# Fitting a nanobody to an Aha1-like domain

A site that mixes oily, charged and flexible surfaces poses a chemical problem: a binder must cover nonpolar groups without stranding polar ones away from water. Here the surface belongs to the Activator of Hsp90 ATPase homologue 1/2-like C-terminal domain-containing protein of Rhodospirillales bacterium TMPK1.

Target sequence: MTTITDIKIRRTYDVPAQRIYDAWTDPTQLRQWFTPGGTFEGDVRVGGTYQQSMPGSHCGGQSGTYLHLDPPRLIEFTWTSPNGTDGRETIVRIEILDLGTACELVLTHMRLPDDKMQGHAEGWTELGNLLAKHVGSK

Starting nanobody: QVQLQESGGGLVQPGGSLRLSCAASGFTFSIYYARWYRQAPGEEREFVAFILWSDGSTNYADSVKGRFTISRDNGKNTLYLQMNSLKPEDTAVYFCVALFDDFSKSWGQGTQVTVSS

Modelled complex:
């Protein structure tokens, strides 16, 4: 039995919570910062599905289903990829704490295989940098 | 799974130069970032250089700043490490590593660089 340990990434952004929520839930914005030059196809509502990939992806990108959407504070979706999760369905939860003109984002990634955790922790950290750049935050 | 392969290592005199390459087998890179690491005998693996694939921004270990340059060739999807002004303390096995767009991470098998008179 694989030991289950969630990834948790915490970061403050110098923009209001709604700006971060929109960046994660607007396909036009996702194509700018999350899959630059690539694709995002999705129906961003509870029960809606998505498929995304970078340009020329050999790994098929990621797909999933939105589980919870509670603007501006909660986004939760499943996350599956052939190589990134060995085809296993995992869960990403994004919690956004409103601090007024700033916010704190906590990303929790659950059910990842142990050998995929380091890559996802590093990947979410780098995407956090791209998100900050996208919204004009440090 | 994509595998990475380094090349360009060898024996060089102090003050010399080498250019290392790292290529993915089979497919074009679709990555978030790449890094070079090195490991000397009996030592822990040491960070050398980093490149963010989207905008080309770079970062280097202090020990190699001004001497080493990480770069990429988007048309061939090849990662490079240009190493100038080589010193005996640069002797190590050099590894590339990439984080792919599905957050899978792959390491190369390494290429030996030996700086000796």

However plausible they seem, all structures and binding effects here are computed, not measured. Numbering runs sequentially along each chain rather than following an antibody scheme. Every mutation is in the binder and is compared with the incumbent, the best design so far.

## CDR3 and the target's aromatic residues

Problem: Round 1 tries Phe103His in the starting design. What happens?

Solution: The mutation is predicted to be deleterious. Phe103 nestles among target Trp79, His120, Gly123, Trp124 and Leu127, whereas the histidine variant has no reliable placement. A smaller, more polar ring may suit this largely nonpolar pocket less well.

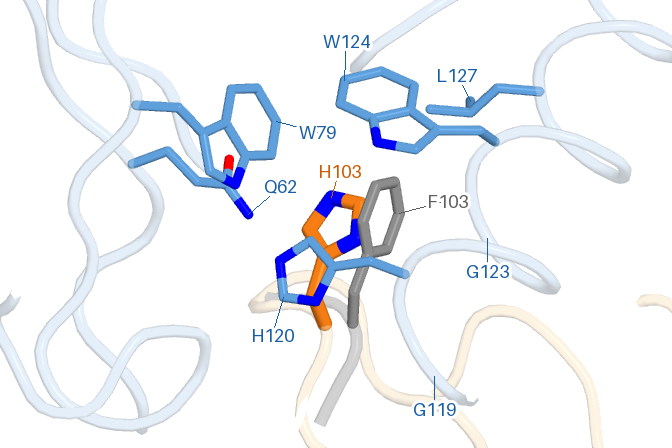
Phe103His overlaid on the earlier pose near target Trp79 and Trp124, with the old side chain gray, the new orange and target residues blue. Dashes in these pictures mark polar contacts in a single prediction; the text goes by what most predictions agree on, which may be fewer bonds.

Problem: How does Phe103Met fare in round 2?

Solution: It is expected to give a weaker binder, and its docking is uncertain. Methionine is hydrophobic but flexible, and offers the target's tryptophans no flat ring.

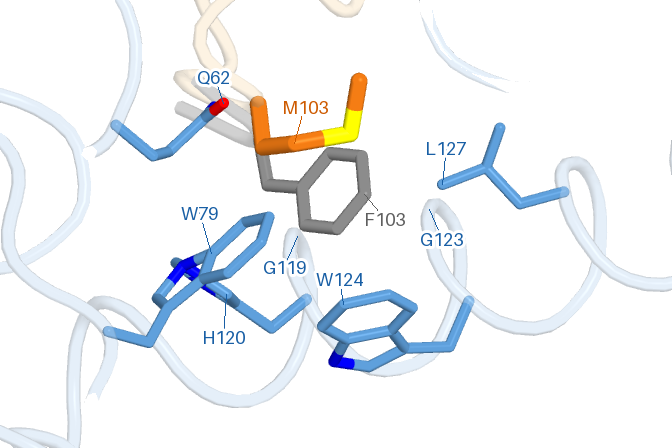
Phe103Met overlaid on the earlier pose near target Trp79 and Trp124.

Problem: What about Phe103Leu in round 3?

Solution: This too is predicted to be deleterious, with no dependable pose. Hydrophobicity alone seems insufficient, so shape probably matters. The starting design remains the incumbent.

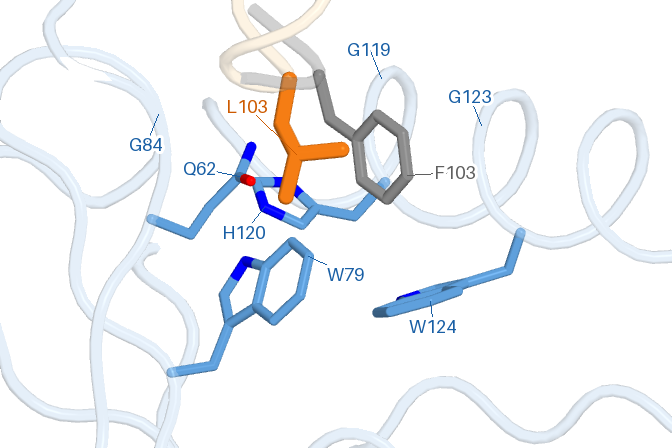
Phe103Leu overlaid on the earlier pose near target Trp79 and His120.

## The helix face and neighbouring loops

Problem: What does Tyr33Phe in CDR1 do in round 4?

Solution: It is predicted to be beneficial and is carried forward. Tyr33 hydrogen-bonds to target Glu122 and leans on Glu126, while Phe33 keeps only the Glu126 contact. Binder Ser30 gains a hydrogen bond to the target's Gly56 backbone and Tyr32 reaches target Leu130, although binder Asp55 loses its salt bridge to target Lys133. Removing the hydroxyl may let CDR1 settle differently.

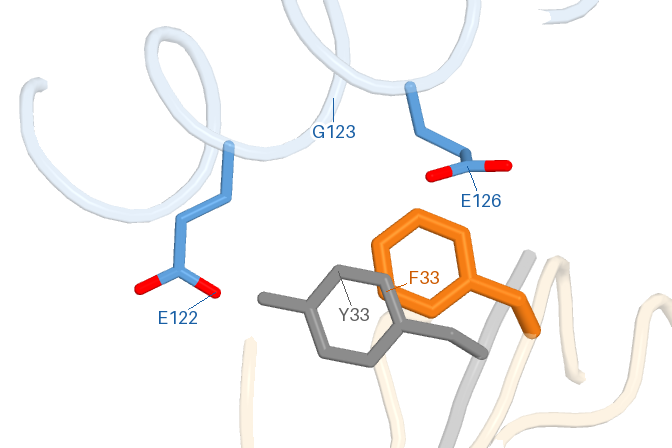
Tyr33Phe beside target Glu122 and Glu126.

Problem: What follows from Ser54Gly in CDR2 in round 5?

Solution: The change is predicted to be neutral, so the incumbent stays. Serine rests against target Pro36, while glycine only grazes Pro36, Met54 and Pro55. The serine side chain apparently contributes little.

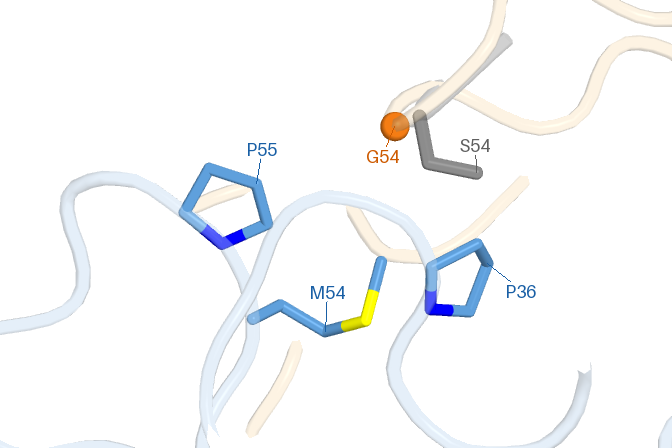
Ser54Gly near target Pro36, Met54 and Pro55.

Problem: Round 6 brings Leu99Asp to CDR3. With what result?

Solution: A much weaker binder is expected. Leu99 covers target Gly119, where the lack of a side chain exposes the helix, but the variant cannot be placed reliably. Aspartate removes that nonpolar cover and may repel nearby target Glu122.

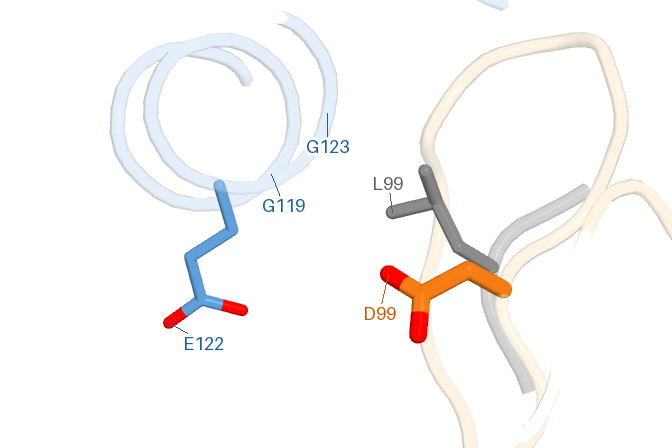
Leu99Asp near target Gly119 and Glu122.

Problem: How does Leu99Ser do in round 7?

Solution: It is predicted to be strongly deleterious, again without a trustworthy pose. Serine is uncharged, so the loss of leucine's hydrophobic bulk is the likelier cause in both rounds.

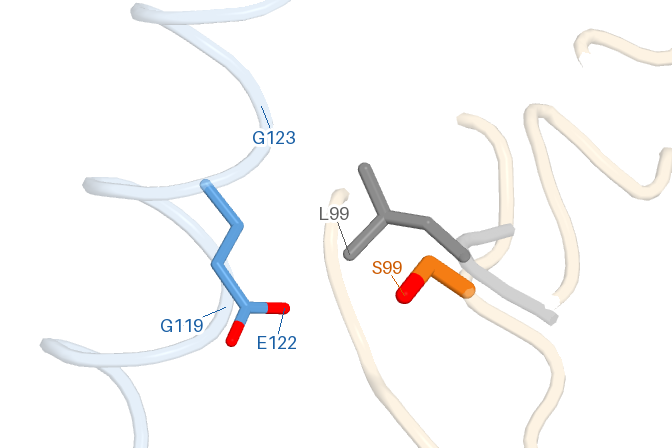
Leu99Ser near target Gly119 and Gly123.

Problem: What is the effect of Asp102Tyr in CDR3 in round 8?

Solution: The variant is expected to be a far weaker binder. Asp102 lies against target Asn83 and Gly84 and hydrogen-bonds to the Gly84 backbone. With tyrosine the docking is unresolved, perhaps because a bulky ring cannot reproduce that short polar contact.

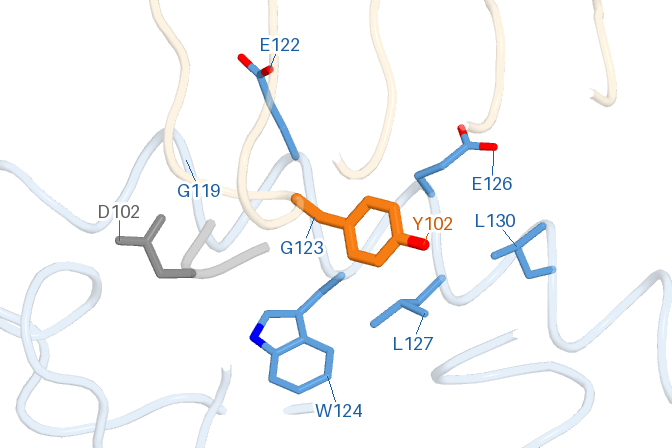
Asp102Tyr overlaid on the earlier pose, with target Glu122, Trp124 and Leu127.

Problem: Round 9 returns to CDR2 with Ser54Asp. What changes?

Solution: The mutation is predicted to be deleterious. Aspartate still touches target Pro36, and the bridge from binder Asp55 to target Lys133 returns, but the contacts of binder Ser30 with target Gly56 and binder Tyr32 with target Leu130 disappear. Since glycine is tolerated, added charge or bulk may be the trouble.

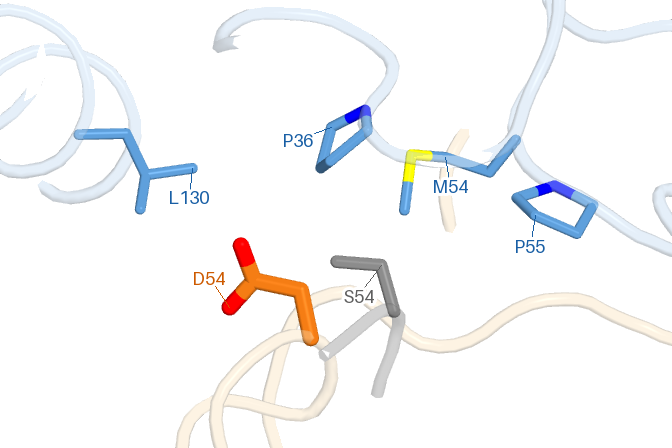
Ser54Asp beside target Pro36 and Pro55.

## The CDR1 and CDR3 surfaces

Problem: What comes of pairing Phe33Tyr with Phe103Tyr in round 10?

Solution: The pair is predicted to be strongly deleterious, and no convincing pose emerges. Phe33Tyr undoes the gain of round 4, but Tyr33 is compatible with docking in the starting design. That suggests an added cost from putting a hydroxyl into the pocket by target Trp79.

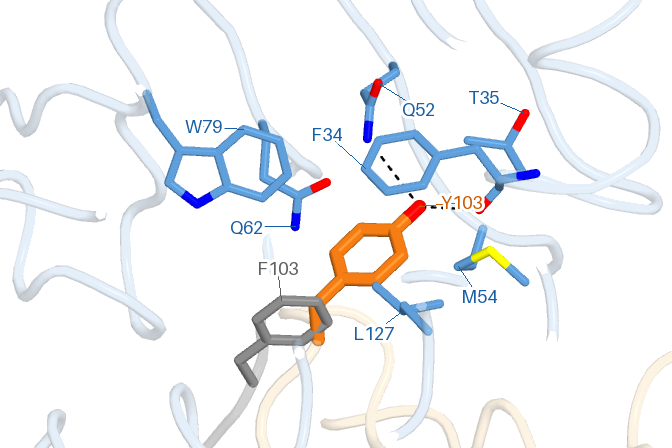
Phe103Tyr near target Gln62, Trp79 and Leu127.

Problem: How do Asp101Gln and Phe103Thr fare together in round 11?

Solution: A far weaker binder is expected, with its placement in doubt. Asp101 touches target Met54 and hydrogen-bonds to Ser57 and Gln62. Lengthening it may disturb these contacts, while threonine probably underfills the pocket, but the effects cannot be separated.

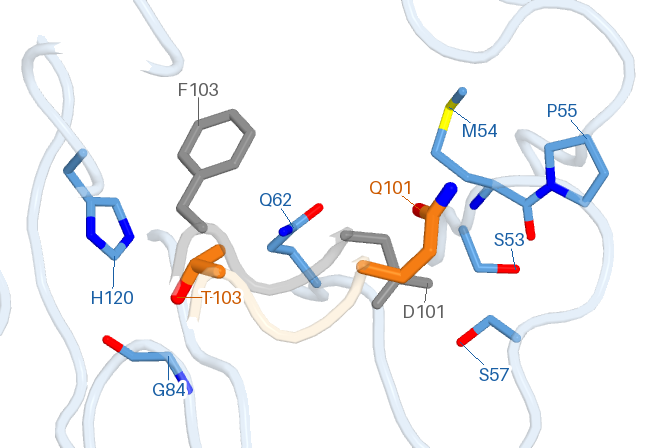
Asp101Gln and Phe103Thr overlaid on the earlier pose near target Met54, Ser57 and His120.

Problem: What does Phe29Ser in CDR1 bring in round 12?

Solution: It is expected to make a stronger binder and joins Phe33 in the incumbent. The ring's contacts with target Cys59 and Asn83 give way to a hydrogen bond to the Gly60 backbone. Binder Asp55 regains target Lys133, and binder Asp101 bonds to the target's Met54 backbone. A small polar group seems to suit this glycine-rich loop.

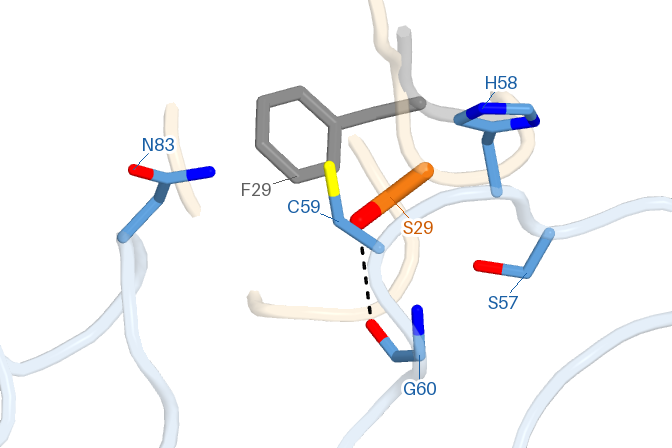
Phe29Ser beside target Cys59, Gly60 and Asn83.

Problem: And Phe103Trp in round 13?

Solution: It is predicted to be strongly deleterious. Tryptophan touches the same pocket residues as phenylalanine. Binder Asp102 gains a hydrogen bond to target Asn83, while Asp101 loses its bond to target Met54. These changes hardly explain so large a drop, though the bigger ring may crowd the pocket.

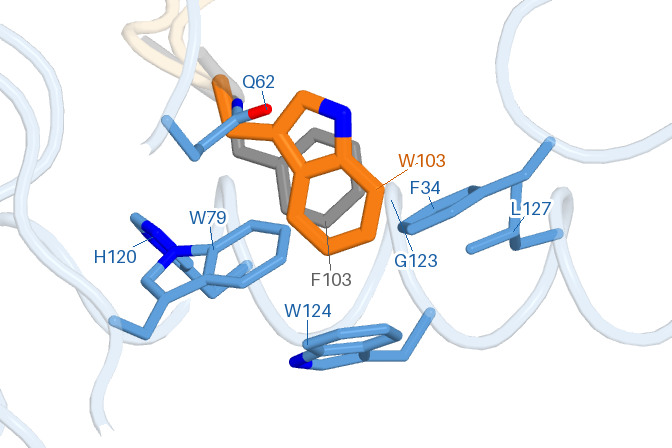
Phe103Trp among target Trp79, His120, Trp124 and Leu127.

Problem: Round 14 combines Tyr32Arg and Phe33Ile in CDR1. What results?

Solution: The pair is predicted to be beneficial, and both mutations enter the incumbent. Tyr32 lies against target Leu127 and Leu130, whereas Arg32 hydrogen-bonds to the Phe34 backbone and runs alongside Met54. Ile33 touches target Glu122 and Glu126, as Phe33 now does. Arginine's reach and hydrogen-bond donors may help, but neither mutation can be credited alone.

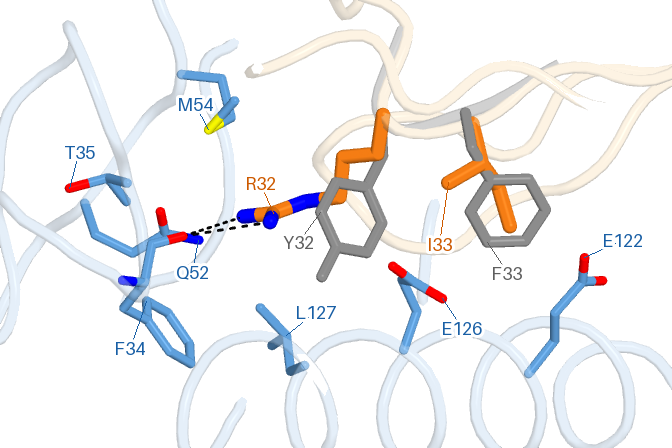
Tyr32Arg and Phe33Ile near target Phe34, Met54, Glu122 and Glu126.

Problem: What do Phe27His in CDR1 and Phe103His do in round 15?

Solution: Together they are predicted to be neutral, and the incumbent stands. Phe27 only brushes target His58, while His27 meets Cys59. His103 keeps the pocket contacts except target Leu127, which binder Arg32 now reaches. Unlike in round 1, histidine is accommodated, possibly because of His27 or the mutations adopted since.

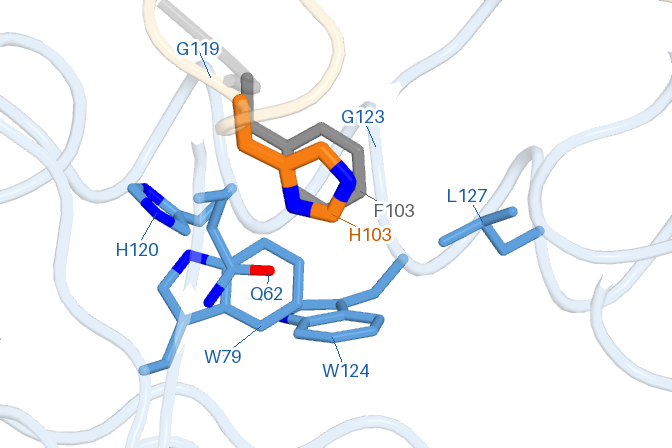
Phe103His among target Trp79, His120 and Trp124.

## CDR2 and the acidic helix

Problem: How does Leu52Arg in CDR2 perform in round 16?

Solution: A stronger binder is expected, and this variant becomes the incumbent. Leucine merely touches target Glu126. Arginine forms a salt bridge with it and also lies against Leu130, so its charged tip and long stem plausibly both contribute.

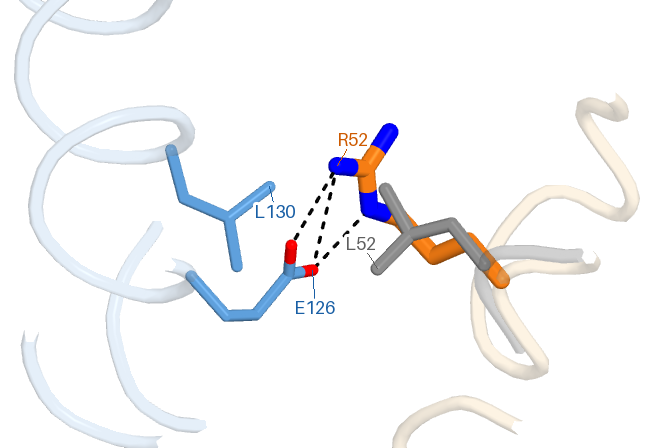
Leu52Arg beside target Glu126 and Leu130.

Problem: What is the outcome of Arg52Gly in round 17?

Solution: It is predicted to be deleterious, so Arg52 stays. Glycine makes no lasting contact with the target, giving up both Glu126 and Leu130, which supports a direct role for the arginine side chain. Binder Thr28 also loses touch with target His58 and Cys59.

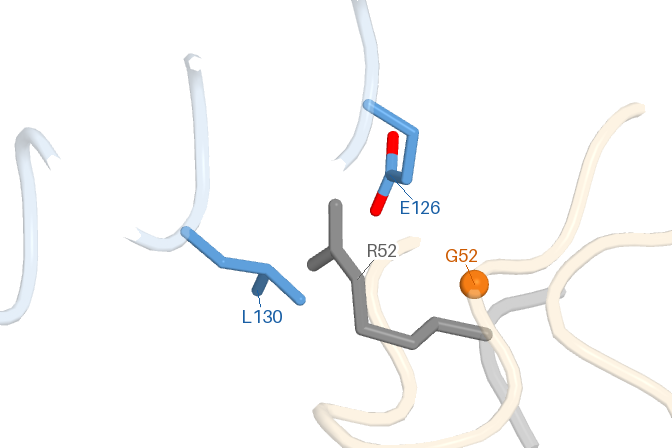
Arg52Gly near target Glu126 and Leu130.

## CDR3 and the glycine-rich loop

Problem: What does Asp101Met do in round 18?

Solution: The variant is expected to be a weaker binder and is set aside. Asp101 hydrogen-bonds to target Ser57 and the backbones of Met54 and Gly61. Methionine retains only contact with target Met54 and the bond from its own backbone to Gln62. Binder Arg32 also loses its bond to target Phe34. The compact carboxylate probably anchors this target loop in a way a nonpolar chain cannot.

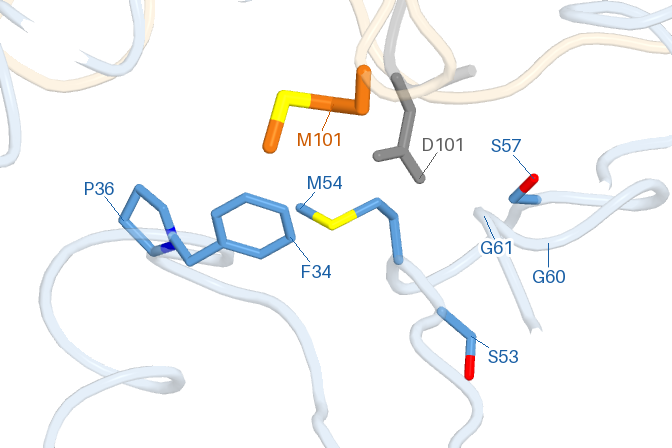
Asp101Met near target Met54, Ser57 and Gly61.

## The whole interface

The best design is that of round 16, carrying Phe29Ser, Tyr32Arg, Tyr33Ile (by way of phenylalanine) and Leu52Arg. It is predicted to be a much stronger binder than the start, with a well-defined modelled interface.

Final nanobody: QVQLQESGGGLVQPGGSLRLSCAASGFTSSIRIARWYRQAPGEEREFVAFIRWSDGSTNYADSVKGRFTISRDNGKNTLYLQMNSLKPEDTAVYFCVALFDDFSKSWGQGTQVTVSS

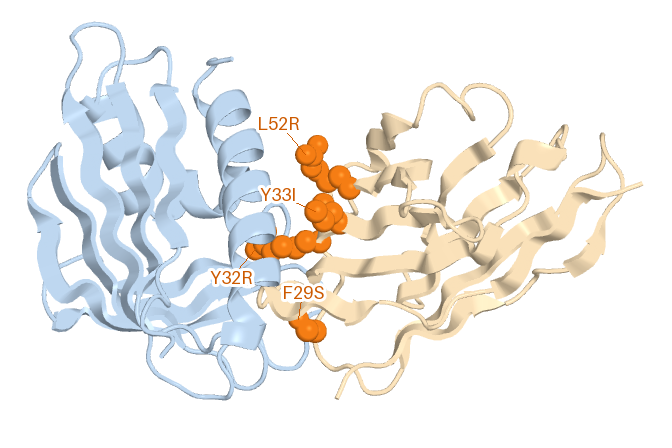
The final complex, with the target pale blue, the binder pale orange and side chains that differ from the start as orange spheres.

The predictions favor a CDR3 with Phe103 in the pocket formed by target Trp79, His120, Gly123, Trp124 and Leu127, and hydrophobic Leu99 over target Gly119. Short polar side chains, binder Asp101 and Asp102, hydrogen-bond to the neighbouring target loops.

Along the target helix, they favor complementary charge: binder Arg52 pairs with Glu126, Arg35 and Lys105 with Glu122, and Asp55 with Lys133, though only the first pairing is probed directly. In CDR1, the preferred combination is small, polar Ser29, long Arg32 reaching the target's Phe34 backbone, and nonpolar Ile33.

They argue against small polar residues at binder position 99, aspartate at 54, glycine at 52, methionine at 101 and tyrosine at 102. At 103, larger rings and nonaromatic side chains are disfavored, and histidine is tolerated in only one setting.